Biochemist: The target is a DUF1549 domain-containing protein from Planctomycetota, possibly just one domain: MVTRSHTLGKILALVFAWLTGIHLENPSIGVAAEHPGFSTTTTLEDRLSKGLRARLPSEFEFIKKVVVLVNQGVLPEKMVDKTFFWARRRQQIYPFPYFRTALLLQAQRIGLEL

The starting design is a 75-residue minibinder: SPLTDAERDELERILFSTLDEMAREMDPPGIGNATEEDRANGALVAAHQAAADRIRPGALRRLDERYREFYERRQ

Where do they meet?

Structural biologist: Binder helices 1 and 3 lie against a largely helical target surface including Trp86, Tyr98, Thr101 and Leu105, bordered by Lys82, Arg90, Arg100 and Arg109. Helix 2 reaches the target's Arg53 and Arg55. All structures and outcomes here are computed predictions, not assay results.

Biochemist: Is the first round, Ser1Ile+Ala23Tyr, favourable for binding?

Structural biologist: No, it is predicted to be unfavourable. In helix 1, Ala23 nestles against the target's Trp86, Arg90 and Tyr98. Tyrosine loses Trp86, the pose shifts, and neighbouring contacts go too, suggesting crowding. Terminal Ile1 also loses serine's faint contact with target Trp18, so blame is uncertain.

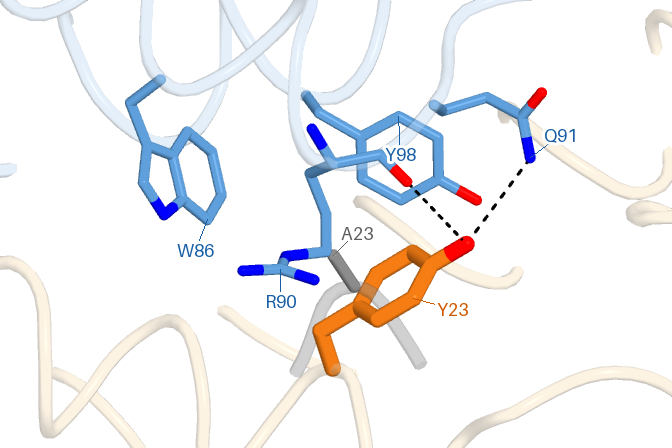
Ala23Tyr beside Trp86, Arg90 and Tyr98, with the old side chain gray, the new one orange and target residues blue. Dashes in these pictures mark polar contacts in a single prediction; some don't hold up in repeat predictions, and the text doesn't count them.

Biochemist: Does Asp27Phe+Asp53Thr strengthen, weaken or preserve binding?

Structural biologist: It weakens it, by this estimate. Asp27 in helix 1 and Asp53 in helix 3 form salt bridges with the target's Arg90 and Arg100, respectively. Both bridges vanish, and phenylalanine merely rests against target Tyr98, where aspartate made a hydrogen bond. These basic edges probably favour acidic partners.

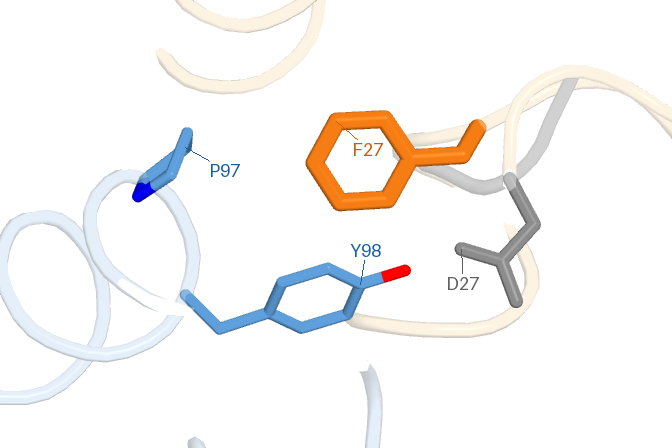
Asp27Phe with target Pro97 and Tyr98.

Biochemist: Does Gln49Ile give the target a stronger partner?

Structural biologist: No, a far weaker one in the prediction. Gln49 in helix 3 only grazes target Arg100, while isoleucine makes no lasting contact and the binder docks differently. So small a lost contact hardly explains the drop.

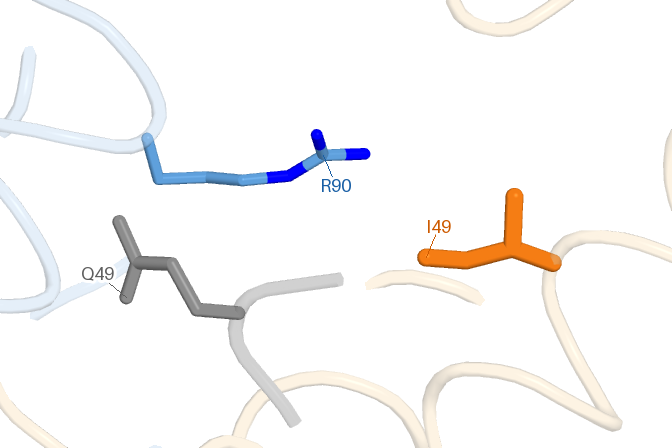
Gln49Ile with target Arg90.

Biochemist: Does Leu15Asn sacrifice binding strength?

Structural biologist: No, predicted strength is preserved. Leu15 in helix 1 leans on target Gln106; asparagine does too and adds a hydrogen bond, so this polar neighbour seems to accept either chemistry. Without a gain, the starting design remains the parent sequence.

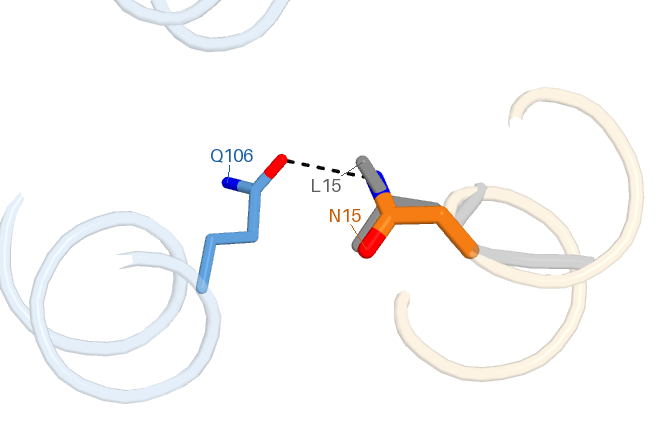
Leu15Asn with target Gln106.

Biochemist: True or false: Leu3Met+Arg39Glu costs some binding.

Structural biologist: False; modelled binding is retained. Leu3, in the opening loop, touches target Trp18. Arg39 in helix 2 touches target Tyr94 and hydrogen-bonds to the backbone of target Arg53. Neither replacement keeps a steady contact, so these interactions look dispensable.

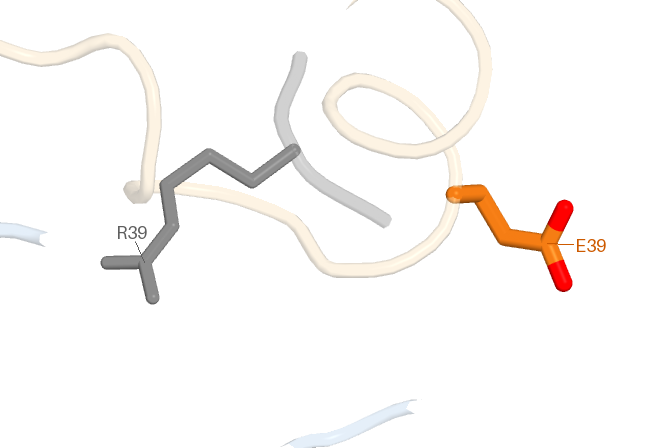
Arg39Glu, with no target residue close enough to draw.

Biochemist: After Asp20Arg+Leu60Met, how well does it bind?

Structural biologist: Far less well, the prediction says. In helix 3, Met60 keeps leucine's contacts with the target's Leu105, Gln108 and Arg109. In helix 1, Arg20 loses aspartate's hydrogen bond to target Trp86 and brings positive charge to a basic surface. That is the likelier cause, though neither substitution appears alone.

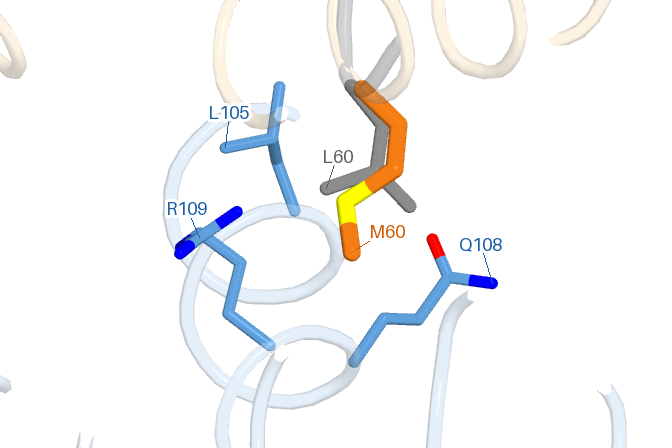
Leu60Met with target Leu105, Gln108 and Arg109.

Biochemist: Is Ala23Ser+Leu63Met a favourable change?

Structural biologist: No, it is computed as unfavourable. Ser23 keeps alanine's contacts and adds a hydrogen bond to target Arg90. Met63 in helix 3 keeps target Arg109 and also reaches target Leu105. The added contacts don't explain a loss, though the pose shifts.

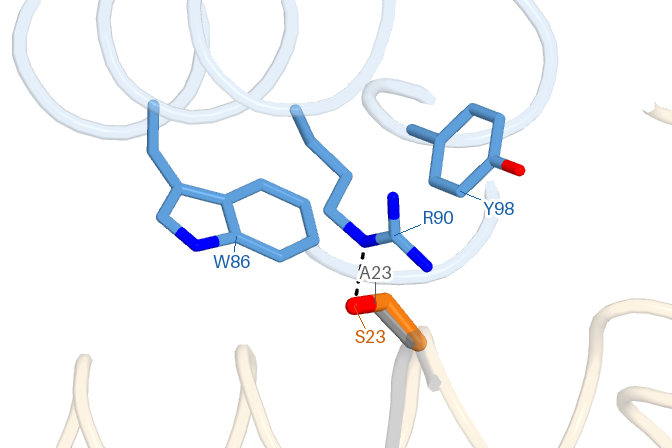
Ala23Ser with target Trp86, Arg90 and Tyr98.

Biochemist: What is your estimate for Ala23Met+His48Arg?

Structural biologist: It weakens binding, by this estimate. Met23 trades target Arg90 for Thr101. His48 in helix 3 sits against the target's Pro97 and Tyr98, whereas arginine only brushes Tyr98. Every Ala23 replacement so far fares worse, hinting that alanine fits best, but each comes with another substitution.

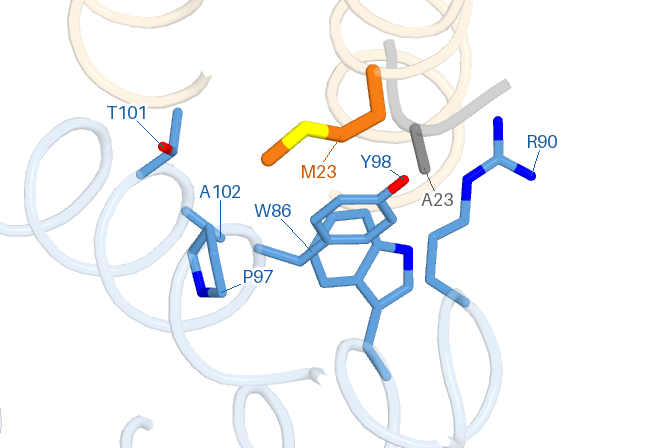
Ala23Met with target Trp86, Arg90, Tyr98 and Thr101.

Biochemist: Does Leu3Lys make a stronger partner than the parent sequence?

Structural biologist: No, an equivalent one, as modelled. Like methionine, lysine lets go of target Trp18 at no apparent cost, so the opening loop probably needs no hydrophobic residue here.

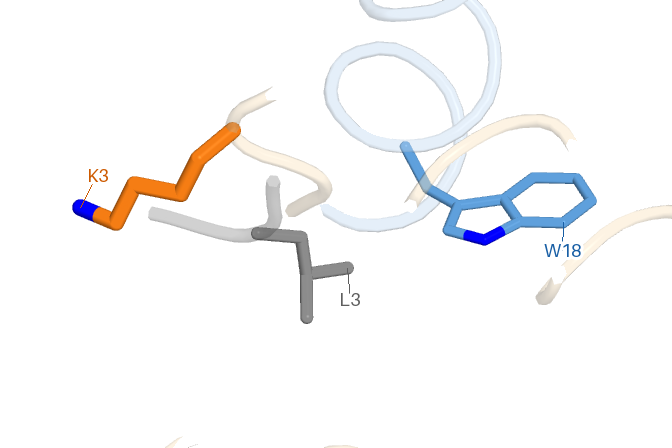
Leu3Lys with target Trp18.

Biochemist: Is strength sacrificed with Met26Lys?

Structural biologist: Yes, predicted strength falls sharply. Met26 in helix 1 lies against the rings of the target's Pro97 and Tyr98. Lysine holds neither, and the binder adopts a different pose. Presumably this nonpolar patch accommodates a charge poorly.

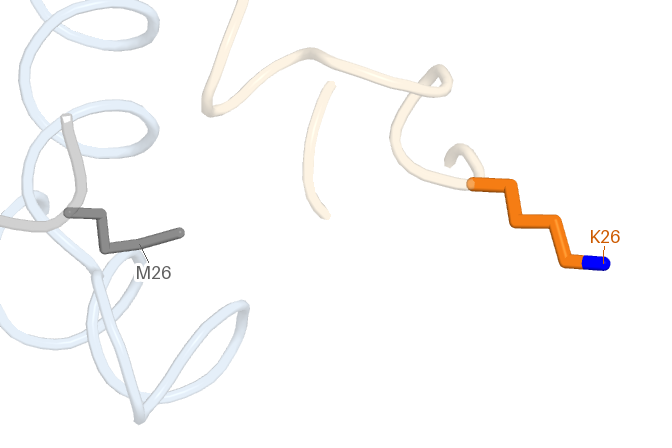
Met26Lys, with no target residue near enough to show.

Biochemist: True or false: Leu60Val+Asp64Gly costs binding.

Structural biologist: True, much of the predicted binding is lost. In helix 3, the shorter Val60 gives up the target's Leu105 and Gln108 and scarcely reaches Arg109. Gly64 swaps a salt bridge with Arg109 for a backbone hydrogen bond to target Ile110. The pose shifts and central packing is lost. Both new residues also favour helices less, so either could be responsible.

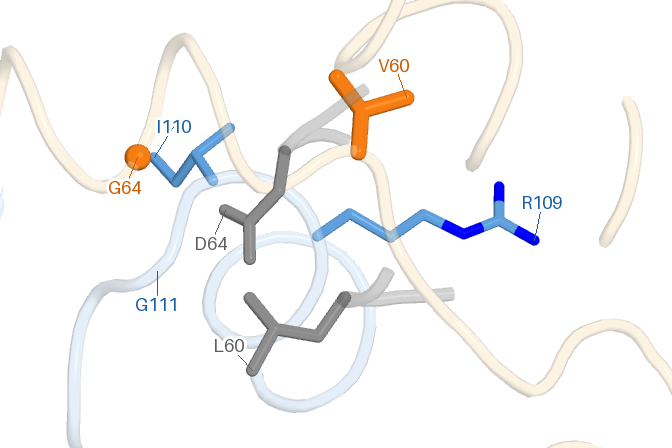
Leu60Val+Asp64Gly with target Arg109, Ile110 and Gly111.

Biochemist: How well does it bind after Arg56Thr?

Structural biologist: Probably far less well, by the calculation. Arg56 in helix 3 stretches across the target's Thr101, Leu104 and Leu105, while threonine just skims Thr101 and Leu105. The long side chain's packing apparently outweighs any repulsion from nearby target Arg100.

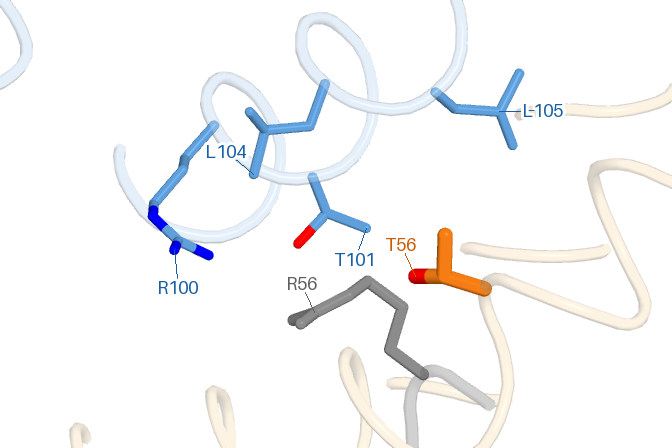
Arg56Thr with target Arg100, Thr101, Leu104 and Leu105.

Biochemist: Is Arg39Ala favourable?

Structural biologist: It is predicted to be neutral. Alanine drops arginine's hydrogen bond and packing, but also removes a positive charge near the target's Arg53 and Arg55. As with glutamate, these effects may cancel or simply be small.

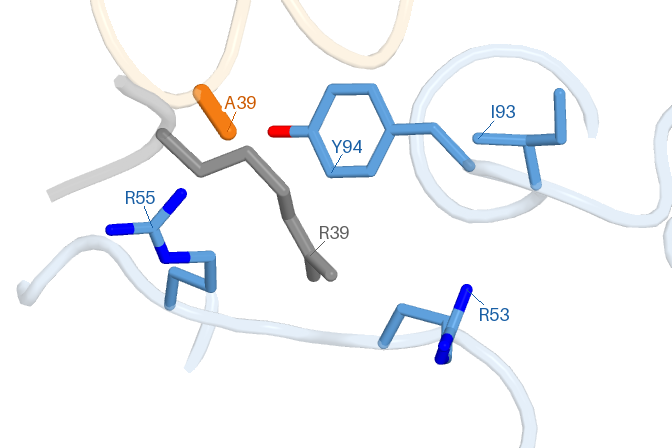
Arg39Ala with target Arg53, Arg55, Ile93 and Tyr94.

Biochemist: Does Ala52Gln+Leu63Ile strengthen, weaken or preserve binding?

Structural biologist: It weakens it greatly, by this estimate. In helix 3, Gln52 keeps alanine's contact with target Thr101 and adds a hydrogen bond, while Ile63 still touches target Arg109. The contacts don't account for this. Crowding at 52 or isoleucine's branching near the backbone might.

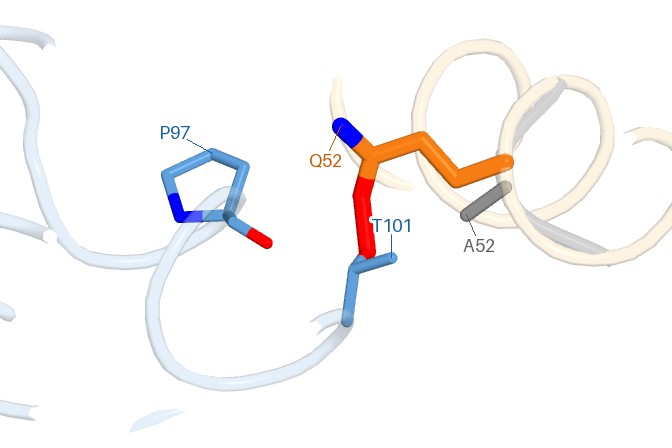
Ala52Gln with target Pro97 and Thr101.

Biochemist: Does the target get a stronger partner from Pro2Met?

Structural biologist: No, the predictions are about level. Neither residue in this opening loop position engages the target steadily. Binder Arg39 loses target Tyr94, which again seems expendable.

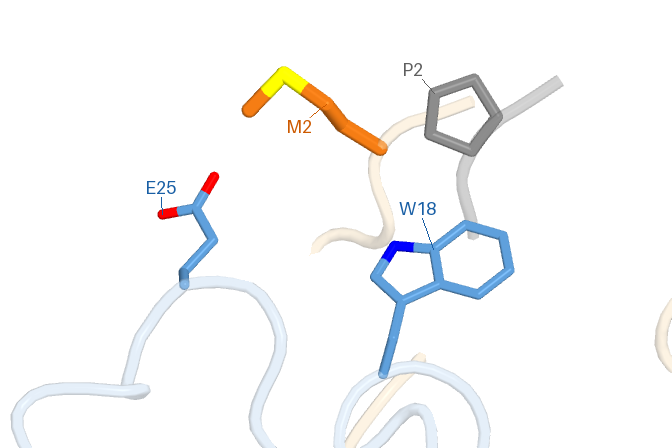
Pro2Met with target Trp18 and Glu25.

Biochemist: Does Arg8Tyr+Ala47Glu sacrifice strength?

Structural biologist: No, predicted strength improves, and this becomes the parent sequence. Neither position 8 in helix 1 nor 47 in helix 3 has a steady target contact before or after, so contacts offer no explanation. Both substitutions make the binder more negative, which may suit this basic site.

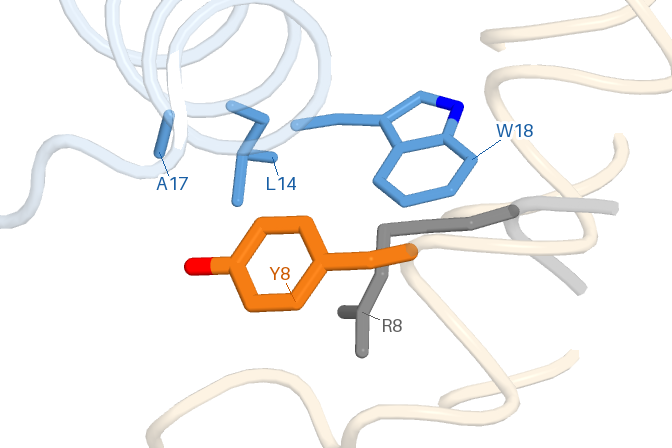
Arg8Tyr with target Leu14, Ala17 and Trp18.

Biochemist: True or false: Pro29Leu costs the new parent sequence some binding.

Structural biologist: False; it gains predicted binding, and Leu29 is carried forward too. Neither residue at this end of helix 1 holds the target. However, binder Ile31 now meets target Pro97, and binder Arg39 hydrogen-bonds to the backbone of target Ile93. Removing proline's constraint may let the adjoining loop settle closer.

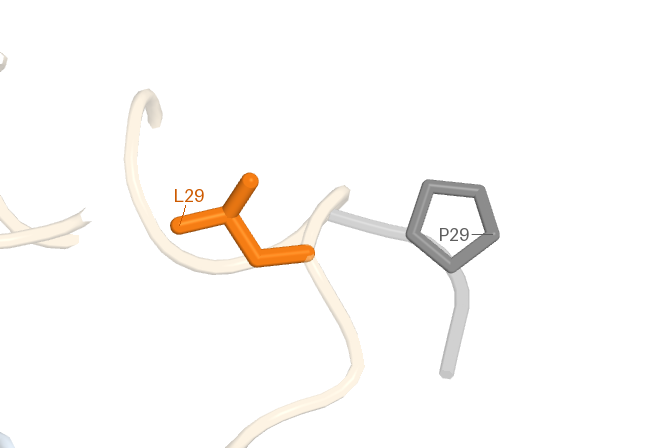
Pro29Leu, with no target residue within drawing range.

Biochemist: After Tyr8Leu, how well does it bind?

Structural biologist: Probably about as well, by the prediction, so tyrosine stays. In the current parent sequence, Tyr8 does touch the target's Leu19 and His23. Leucine loses both without evident penalty, so the earlier gain probably doesn't depend on the aromatic ring.

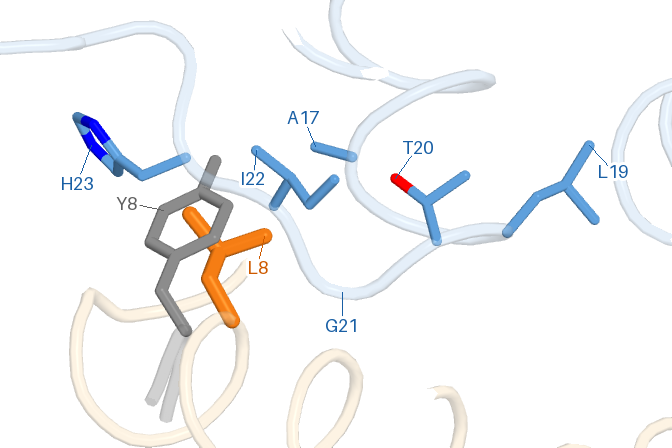
Tyr8Leu with target Leu19, Ile22 and His23.

Biochemist: Which design is best overall?

Structural biologist: The one carrying Arg8Tyr+Pro29Leu+Ala47Glu, which has a confidently modelled interface and is predicted to bind far better than the start: SPLTDAEYDELERILFSTLDEMAREMDPLGIGNATEEDRANGALVAEHQAAADRIRPGALRRLDERYREFYERRQ

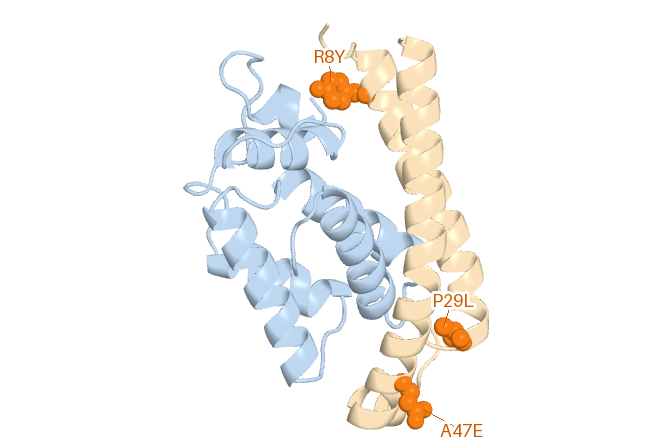
The final complex, with the target pale blue, the binder pale orange and side chains that differ from the start as orange spheres.

Biochemist: So what does this target want from a binder?

Structural biologist: The predictions favour nonpolar packing bordered by acidic residues. Single substitutions make the clearest case for keeping binder Met26 against target Tyr98, the long Arg56 across target Thr101, Leu104 and Leu105, and, for less obvious reasons, Gln49. Paired substitutions more tentatively support small residues at binder positions 23 and 52, leucines at 60 and 63, and aspartates at 20, 27, 53 and 64, facing the target's Trp86, Arg90, Arg100 and Arg109, respectively. Binder Phe16 and Leu19 also cover Trp86, though neither is varied.

Binder positions 2, 3, 15 and 39 look tolerant, and the predicted gains come from outside the core: leucine rather than proline at 29, and the paired substitutions at 8 and 47. The predictions argue against putting charge at 26, shortening 56, crowding the alanines or removing the acidic partners, and an extra hydrogen bond is no guarantee of improvement.